Scientist: Our starting design is a nanobody against the glutaredoxin-like protein NrdH from Nocardia. How does it sit?

Target: MTAPKITVYGKPACPGCAMTTKRLDALGVPYTYRDITTDPAAYDTVRMLGYQAVPVVVAGDIHFGGGFRNNELKQLASTFHTAPDITALERAAEKYLMGEDAA

Starting nanobody: EVQLVESGGGLVQPGGSLRLSCAASGRTSGILYMGWFRQAPGKGRELVASIRWGGGSTYYPDSVEGRFTISRDNAKRMVYLQMNSLRAEDTAVYYCAALTLTPSGEYTLYWGQGTQVTVSS

Co-folded model of the target and the binder:
């Protein structure tokens, strides 16, 4: 997995949830949103991770939350933007087509 | 796919103890957490214990803190719930759950079929 899928668990009328998604948007980090009030599996997941409150942010085996966590969001965004992506595969393909890395 | 099979439920008097077991099989390499939920008649399902599979940190809600203990045996792919000082309000169906991380990066829950615990004099 080159970059982890990021999921935000939240609920309606949740200022911390709104701040979290707004921060991720500003940081250019895509995410899936799961509403714990309409998705029982999302609710059970948040509780099993040990949280009593949303928002909760999950990226692979890393998670944080129980409220708005600005510092952790900034660290996540830094990690996300430096992770390898499909562009590295495209550059490797271009080198192969040019014959410079004939192996 | 993860399959979970619970055992150890039954009838016990108030103040008594029971130990529940959960055997995990199938593709268990993706398990991040194991846990126990319970559901009493007419009530929602609630977490009673969870344990992180790697490292073993545990979590309990206040309602069972100090009375219930979750433990694991990774070699046997087993999770246990030791329930002490049982009360009538602990009567419920207890479900083993596994929280897995899929290759696509999503968390998925798998459930056992449940085991009945009845606390009655």
């Amino acid at each position: 997995m080159t970059a982890p899928k990021i999921t935000v668990y939240g609920k309606p009328a949740c200022p911390g949830c709104a701040m979290t998604t707004k921060r991720l948007d500003a940081l250019g980090v895509p995410y899936t949103y799961r509403d714990i009030t309409t998705d029982p599996a999302a609710y059970d997941t948040v509780r099993m991770l040990g949280y009593q409150a949303v928002p909760v942010v999950v990226a692979g085996d890393i998670h944080f939350g129980g409220g708005f966590r600005n510092n952790e969001l900034k660290q996540l965004a830094s990690t996300f933007h430096t992770a390898p992506d499909i562009t590295a595969l495209e550059r490797a393909a271009e080198k192969y087509l040019m014959g410079e890395d004939a192996a | 796919e993860v399959q979970l099979v619970e055992s150890g439920g039954g009838l016990v008097q108030p103040g008594g103890s029971l130990r529940l077991s959960c055997a995990a099989s199938g593709r268990t390499s993706g398990i991040l957490y194991m846990g126990w939920f319970r559901q009493a008649p007419g009530k929602g399902r609630e977490l009673v214990a969870s344990i992180r599979w790697g490292g073993g940190s545990t979590y309990y809600p206040d309602s069972v803190e100090g009375r219930f203990t979750i433990s694991r045996d990774n070699a046997k792919r087993m999770v246990y719930l030791q329930m002490n000082s049982l009360r009538a309000e602990d009567t419920a169906v207890y479900y083993c759950a596994a929280l897995t991380l899929t290759p696509s990066g999503e968390y998925t829950l798998y459930w056992g079929q449940g085991t009945q615990v009845t606390v009655s004099s």

Colleague: Structures are modelled, and computation alone decides whether a change strengthens, weakens or maintains binding. Numbering is sequential along each chain, without an antibody scheme. The nanobody's CDR loops and framework cover the target's helical stretch from Ala41 to Leu49, reaching out to its Lys5, Val58, Gly60 and His63.

Scientist: What about changing the binder's alanine 98 to leucine? It sits in CDR3, grazing target Met48.

Colleague: That is predicted to be very harmful. No reliable pose emerges, perhaps because leucine needs more room than the position offers.

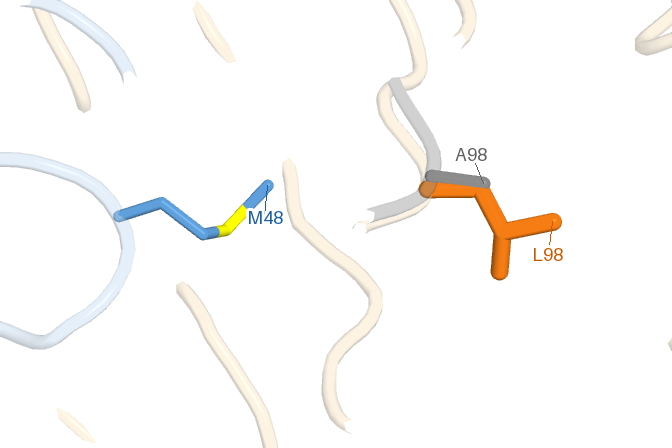
Alanine 98 to leucine near target Met48, with the old side chain gray, the new one orange and target residues blue. In every panel, a dashed line is a polar contact in that particular model; some don't hold up in repeat predictions, and the text doesn't count them.

Scientist: Now tyrosine 107 to leucine with leucine 109 to isoleucine, both in CDR3. Tyr107 touches target Thr45, Leu49, Val58 and Gly60, hydrogen-bonding to Gly60's backbone. Leu109 meets target Ala41 and Asp44.

Colleague: The pair is predicted to improve binding and becomes the running best. Leu107 keeps Thr45 and Val58, while Ile109 trades Ala41 for Met48. A better nonpolar fit may outweigh the lost hydrogen bond, though neither mutation can be credited alone.

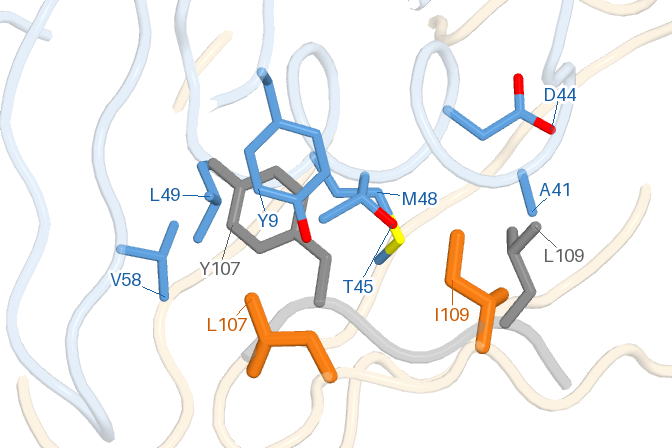
Tyrosine 107 to leucine and leucine 109 to isoleucine, with target Asp44, Thr45, Met48 and Val58.

Scientist: From there, leucine 99 to valine and isoleucine 109 to threonine? CDR3's Leu99 lies against target Thr45, Met48 and Leu49, and Ile109 against Asp44 and Met48.

Colleague: This variant is far less likely to bind, by the model, and has no convincing placement. Both mutations remove nonpolar surface beside Met48, a plausible cause.

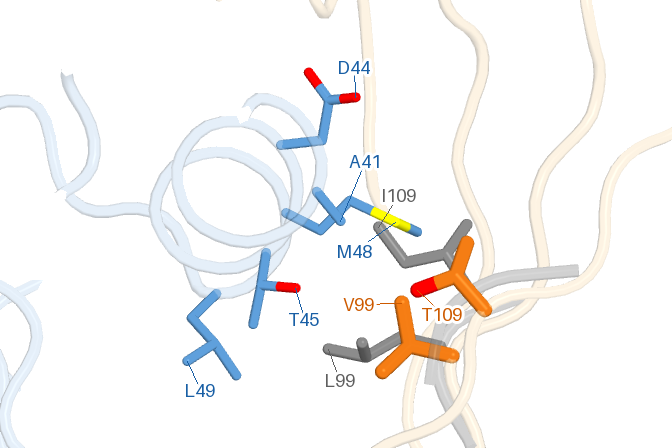
Leucine 99 to valine and isoleucine 109 to threonine, overlaid on the earlier pose near target Asp44, Thr45 and Met48.

Scientist: In CDR2, Ser50 touches target Met48 and hydrogen-bonds to its backbone. What does serine 50 to valine do?

Colleague: It is expected to hurt badly, leaving the pose uncertain. Valine has no hydroxyl for that bond, and its branch may crowd the site.

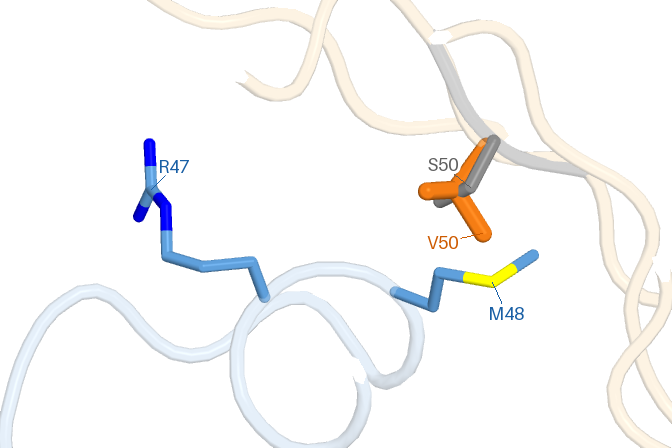
Serine 50 to valine, overlaid on the earlier pose beside target Arg47 and Met48.

Scientist: And tyrosine 33 to leucine? This CDR1 residue rests on target Leu49 and hydrogen-bonds to His63.

Colleague: It underperforms severely in silico, with no trustworthy pose. Leucine stays hydrophobic but lacks the reach and hydroxyl that probably secure His63.

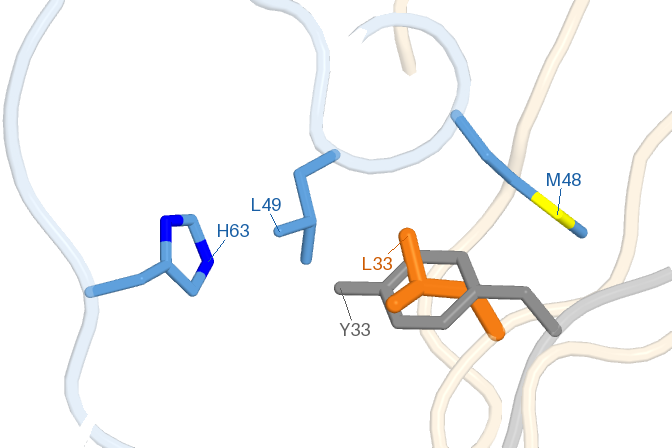
Tyrosine 33 to leucine, with target Met48, Leu49 and His63.

Scientist: Suppose we change leucine 99 to tyrosine, where it meets target Thr45, Met48 and Leu49.

Colleague: Binding is predicted to be greatly impaired. The model cannot place the nanobody reliably, and I suspect the ring is too bulky there.

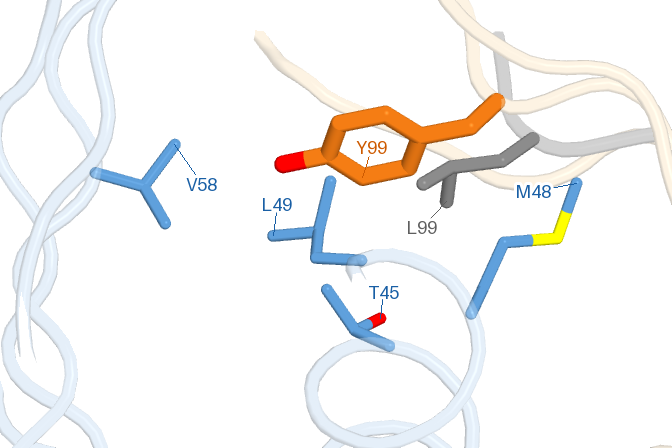
Leucine 99 to tyrosine among target Thr45, Met48, Leu49 and Val58.

Scientist: Leu107 contacts target Thr45 and Val58. How does leucine 107 to phenylalanine fare?

Colleague: It is expected to hurt. The ring keeps both contacts and adds Leu49, so contacts alone don't explain the result. Leucine's shape may simply fit better.

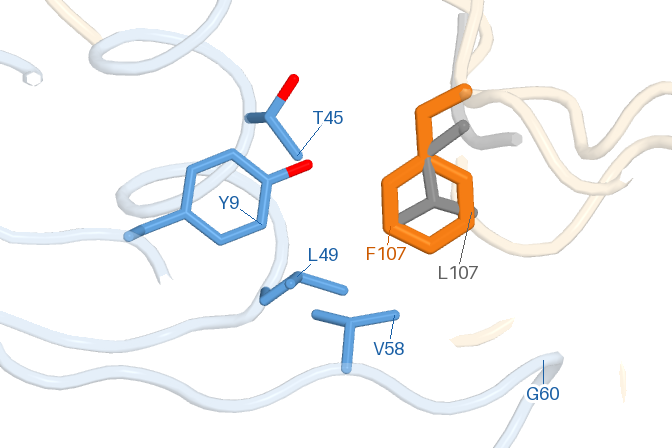
Leucine 107 to phenylalanine, with target Thr45, Leu49 and Val58.

Scientist: What of tyrosine 59 to asparagine in CDR2? In the running best, Tyr59 hydrogen-bonds to target Arg47 and Gln52 and lies over Gly50.

Colleague: That outperforms in silico, so the new running best carries Asn59 alongside Leu107 and Ile109. Asn59 loses Gln52, keeps Gly50 and hydrogen-bonds to Arg47's backbone. A short amide may suit the exposed backbone where the helix ends.

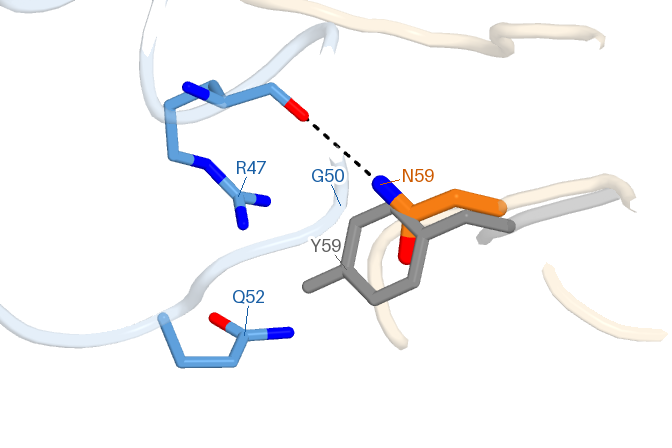
Tyrosine 59 to asparagine, with target Arg47, Gly50 and Gln52.

Scientist: Consider serine 50 to threonine with leucine 99 to isoleucine. Ser50 bonds to target Met48's backbone, and Leu99 touches Thr45, Met48 and Leu49.

Colleague: Conservative as they look, together they are predicted to be very harmful, and no clear pose appears. Both add a branch near the binder's backbone, which may crowd Met48, but either could be responsible.

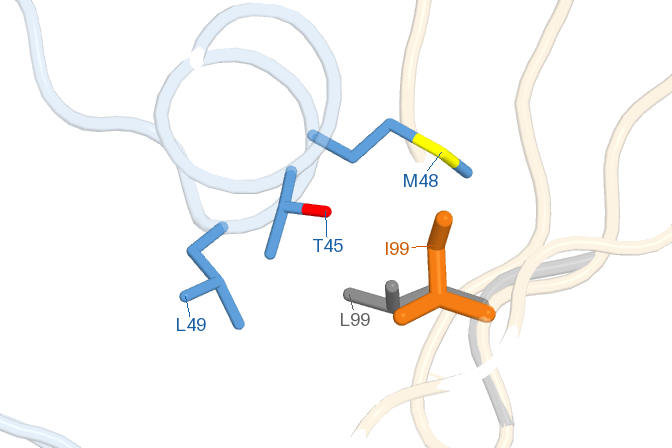
Leucine 99 to isoleucine, overlaid on the earlier pose with target Thr45, Met48 and Leu49.

Scientist: Gly35, in CDR1, only brushes target Met48. What happens with glycine 35 to proline?

Colleague: The nanobody becomes much less likely to bind, by the model, and finds no settled position. Proline could distort the binder's strand or fill space that Met48 needs.

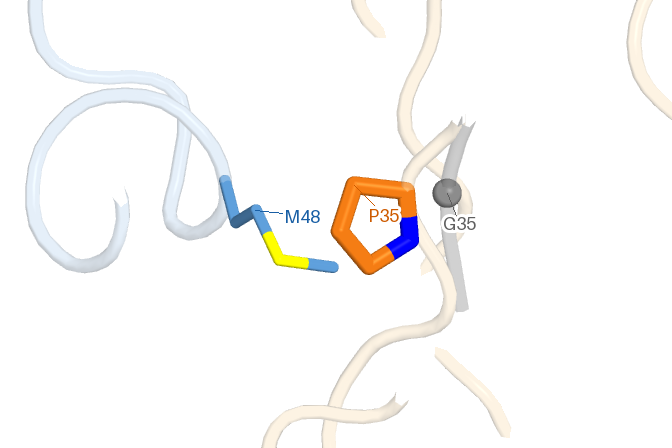
Glycine 35 to proline, overlaid on the earlier pose near target Met48.

Scientist: Take leucine 99 to threonine and leucine 101 to glutamine. Leu99 covers target Thr45, Met48 and Leu49, while Leu101, also in CDR3, touches Gly60.

Colleague: This step is expected to hurt greatly. Gln101 hydrogen-bonds to Gly60's backbone, but Thr99 only skims Thr45 and Met48. The pose shifts, separating binder Leu32 from target Asp61 and binder Ile109 from Met48. The new bond apparently cannot repay the lost packing.

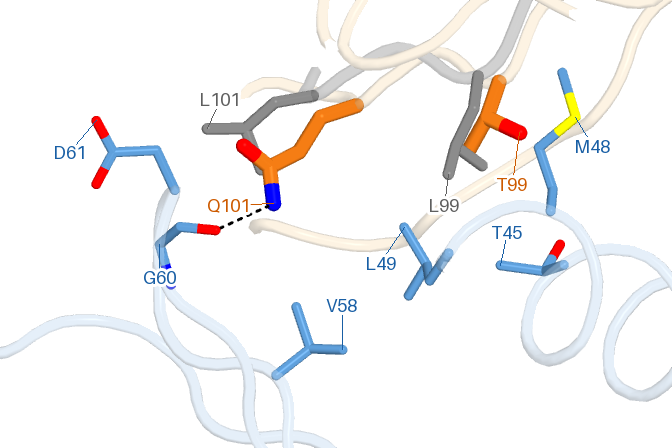
Leucine 99 to threonine and leucine 101 to glutamine, with target Thr45, Met48, Leu49 and Gly60.

Scientist: How about alanine 97 to aspartate with isoleucine 109 to leucine? Both CDR3 residues touch target Met48, and Ile109 also meets Asp44.

Colleague: The combination underperforms in silico. Asp97 still touches Met48, but Leu109 makes only faint contacts, and the binder's Trp111 leaves Asp44. Looser packing or a charge beside methionine could be the cost.

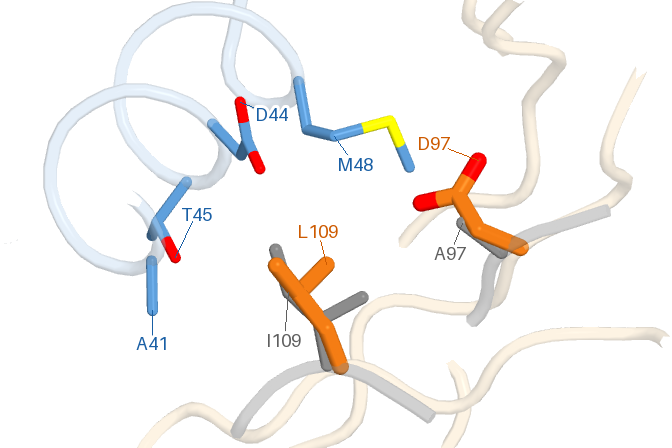
Alanine 97 to aspartate and isoleucine 109 to leucine, with target Ala41, Asp44, Thr45 and Met48.

Scientist: And glycine 35 to lysine, at that light contact with target Met48?

Colleague: It is predicted to impair binding severely, with no dependable pose. As with proline, the added bulk probably has nowhere to go.

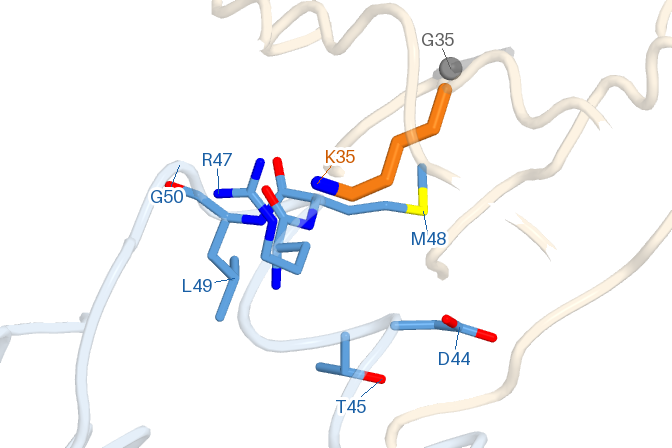
Glycine 35 to lysine, overlaid on the earlier pose near target Asp44, Arg47 and Met48.

Scientist: Next is alanine 97 to isoleucine with leucine 101 to valine. Ala97 adjoins target Met48, and Leu101 adjoins Gly60.

Colleague: These are predicted to be highly harmful, and the pose is unresolved. Isoleucine may crowd Met48, or valine may fall short of Gly60.

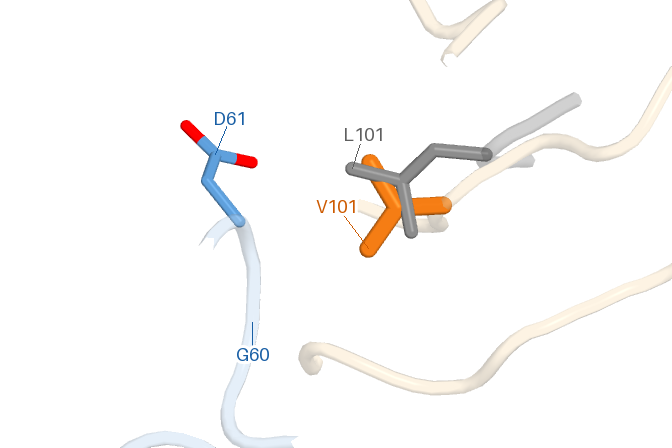
Leucine 101 to valine, with target Gly60 and Asp61.

Scientist: What about tyrosine 33 to arginine and leucine 107 to serine? Tyr33 touches target Met48 and Leu49 and bonds to His63. Leu107 sits on Thr45 and Val58.

Colleague: That pairing underperforms heavily in silico. Arg33 keeps Met48 and Leu49 and bonds to Met48's backbone, but loses His63. Ser107 merely grazes target Tyr9 and Arg34. Losing His63 and losing the leucine's packing may both matter.

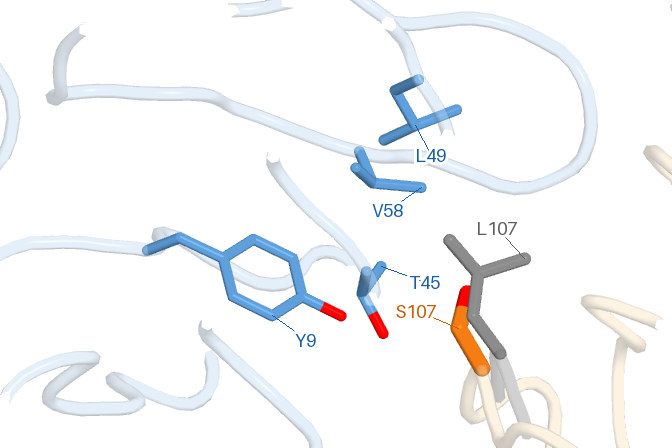
Leucine 107 to serine, with target Tyr9, Thr45, Leu49 and Val58.

Scientist: Then glycine 35 to threonine with serine 104 to arginine? Gly35 brushes target Met48, and CDR3's Ser104 brushes Lys5.

Colleague: Expect them to hurt a great deal, as the model offers no credible pose. Threonine could crowd Met48, and arginine could repel Lys5.

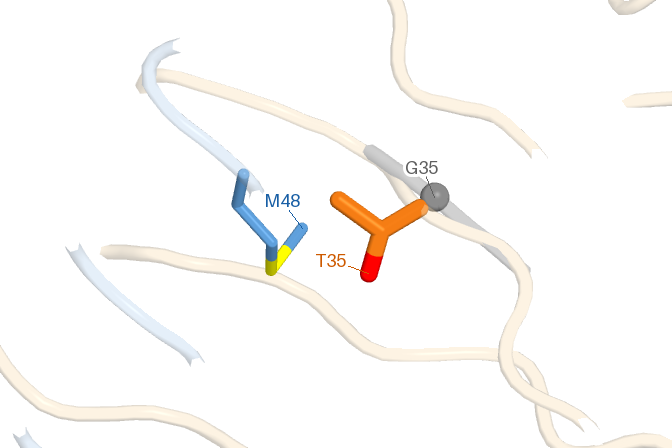
Glycine 35 to threonine, overlaid on the earlier pose beside target Met48.

Scientist: What does serine 50 to arginine do, given serine's contact and backbone hydrogen bond with target Met48?

Colleague: It is predicted to be very harmful. Arg50 retains both interactions, yet binder Tyr33 loses Met48 and binder Asn59 loses target Gly50. Read with the valine result, this suggests the position needs to be small as well as able to hydrogen-bond.

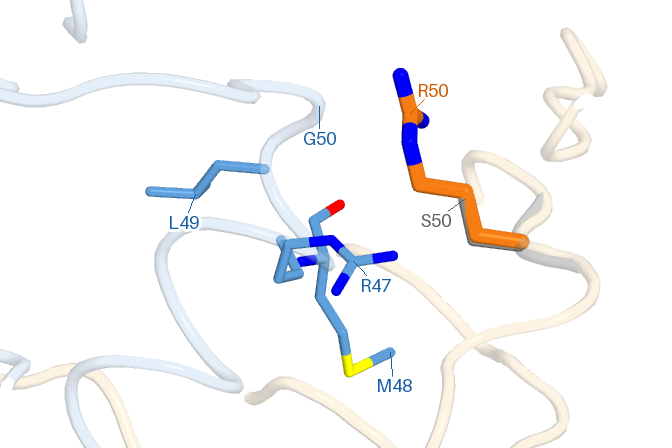
Serine 50 to arginine, with the old binder overlaid on the new pose near target Arg47, Met48 and Gly50.

Scientist: Consider glycine 35 to alanine with leucine 99 to alanine. Gly35 skims target Met48, while Leu99 spans Thr45, Met48 and Leu49.

Colleague: By the model, binding is far less likely. Both alanines touch Met48 and binder Leu107 gains Leu49, but position 99 loses Thr45 and Leu49. That gap may be costly, though Ala35 could contribute too.

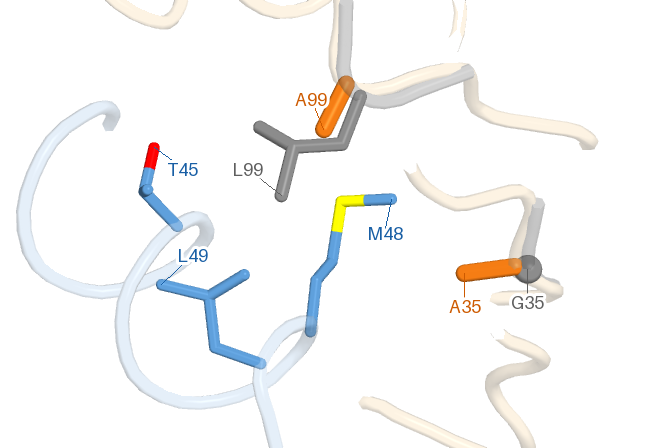
Glycine 35 to alanine and leucine 99 to alanine, with target Thr45, Met48 and Leu49.

Scientist: And leucine 107 to asparagine, where leucine lies on target Thr45 and Val58?

Colleague: It is predicted to impair binding. The pose moves, and Asn107 only lightly meets target Tyr9, Arg34, Val58 and Gly60. A polar amide probably suits this patch poorly.

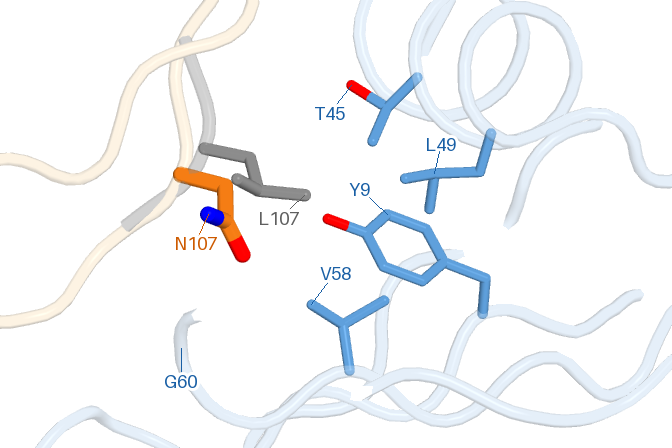
Leucine 107 to asparagine, with target Tyr9, Thr45, Val58 and Gly60.

Scientist: Which design comes out best overall?

Colleague: The one combining tyrosine 59 to asparagine, tyrosine 107 to leucine and leucine 109 to isoleucine. It far outperforms the start in silico, with a confidently modelled interface.

Final nanobody: EVQLVESGGGLVQPGGSLRLSCAASGRTSGILYMGWFRQAPGKGRELVASIRWGGGSTNYPDSVEGRFTISRDNAKRMVYLQMNSLRAEDTAVYYCAALTLTPSGELTIYWGQGTQVTVSS

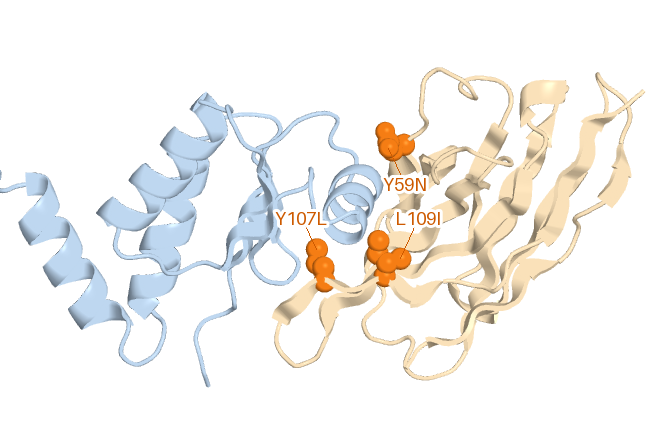
The final complex, with the target pale blue, the binder pale orange and side chains that differ from the start as orange spheres.

Scientist: So what does this target want from a binder?

Colleague: The predictions favor a close fit around target Met48, built from the binder's Tyr33, Phe37, Ser50, Ala97, Leu99 and Ile109. They favor aliphatic side chains at 99, 107 and 109, covering the target's Asp44, Thr45, Met48, Leu49 and Val58, with small residues kept at 35, 50 and 98, and probably 97.

The favored polar contacts run from binder Tyr33 to target His63, and from Ser50 and Asn59 to the backbone of Met48 and Arg47. Binder Arg45 and Glu106 also form modelled salt bridges with target Asp44 and Lys5, though no step tests them.

The predictions argue against extra bulk near Met48, a ring at 99, and phenylalanine or asparagine at 107. Smaller or polar replacements at 99 also fare poorly, but only appear alongside other mutations. An added contact or hydrogen bond seems worth little if it disturbs the surrounding fit.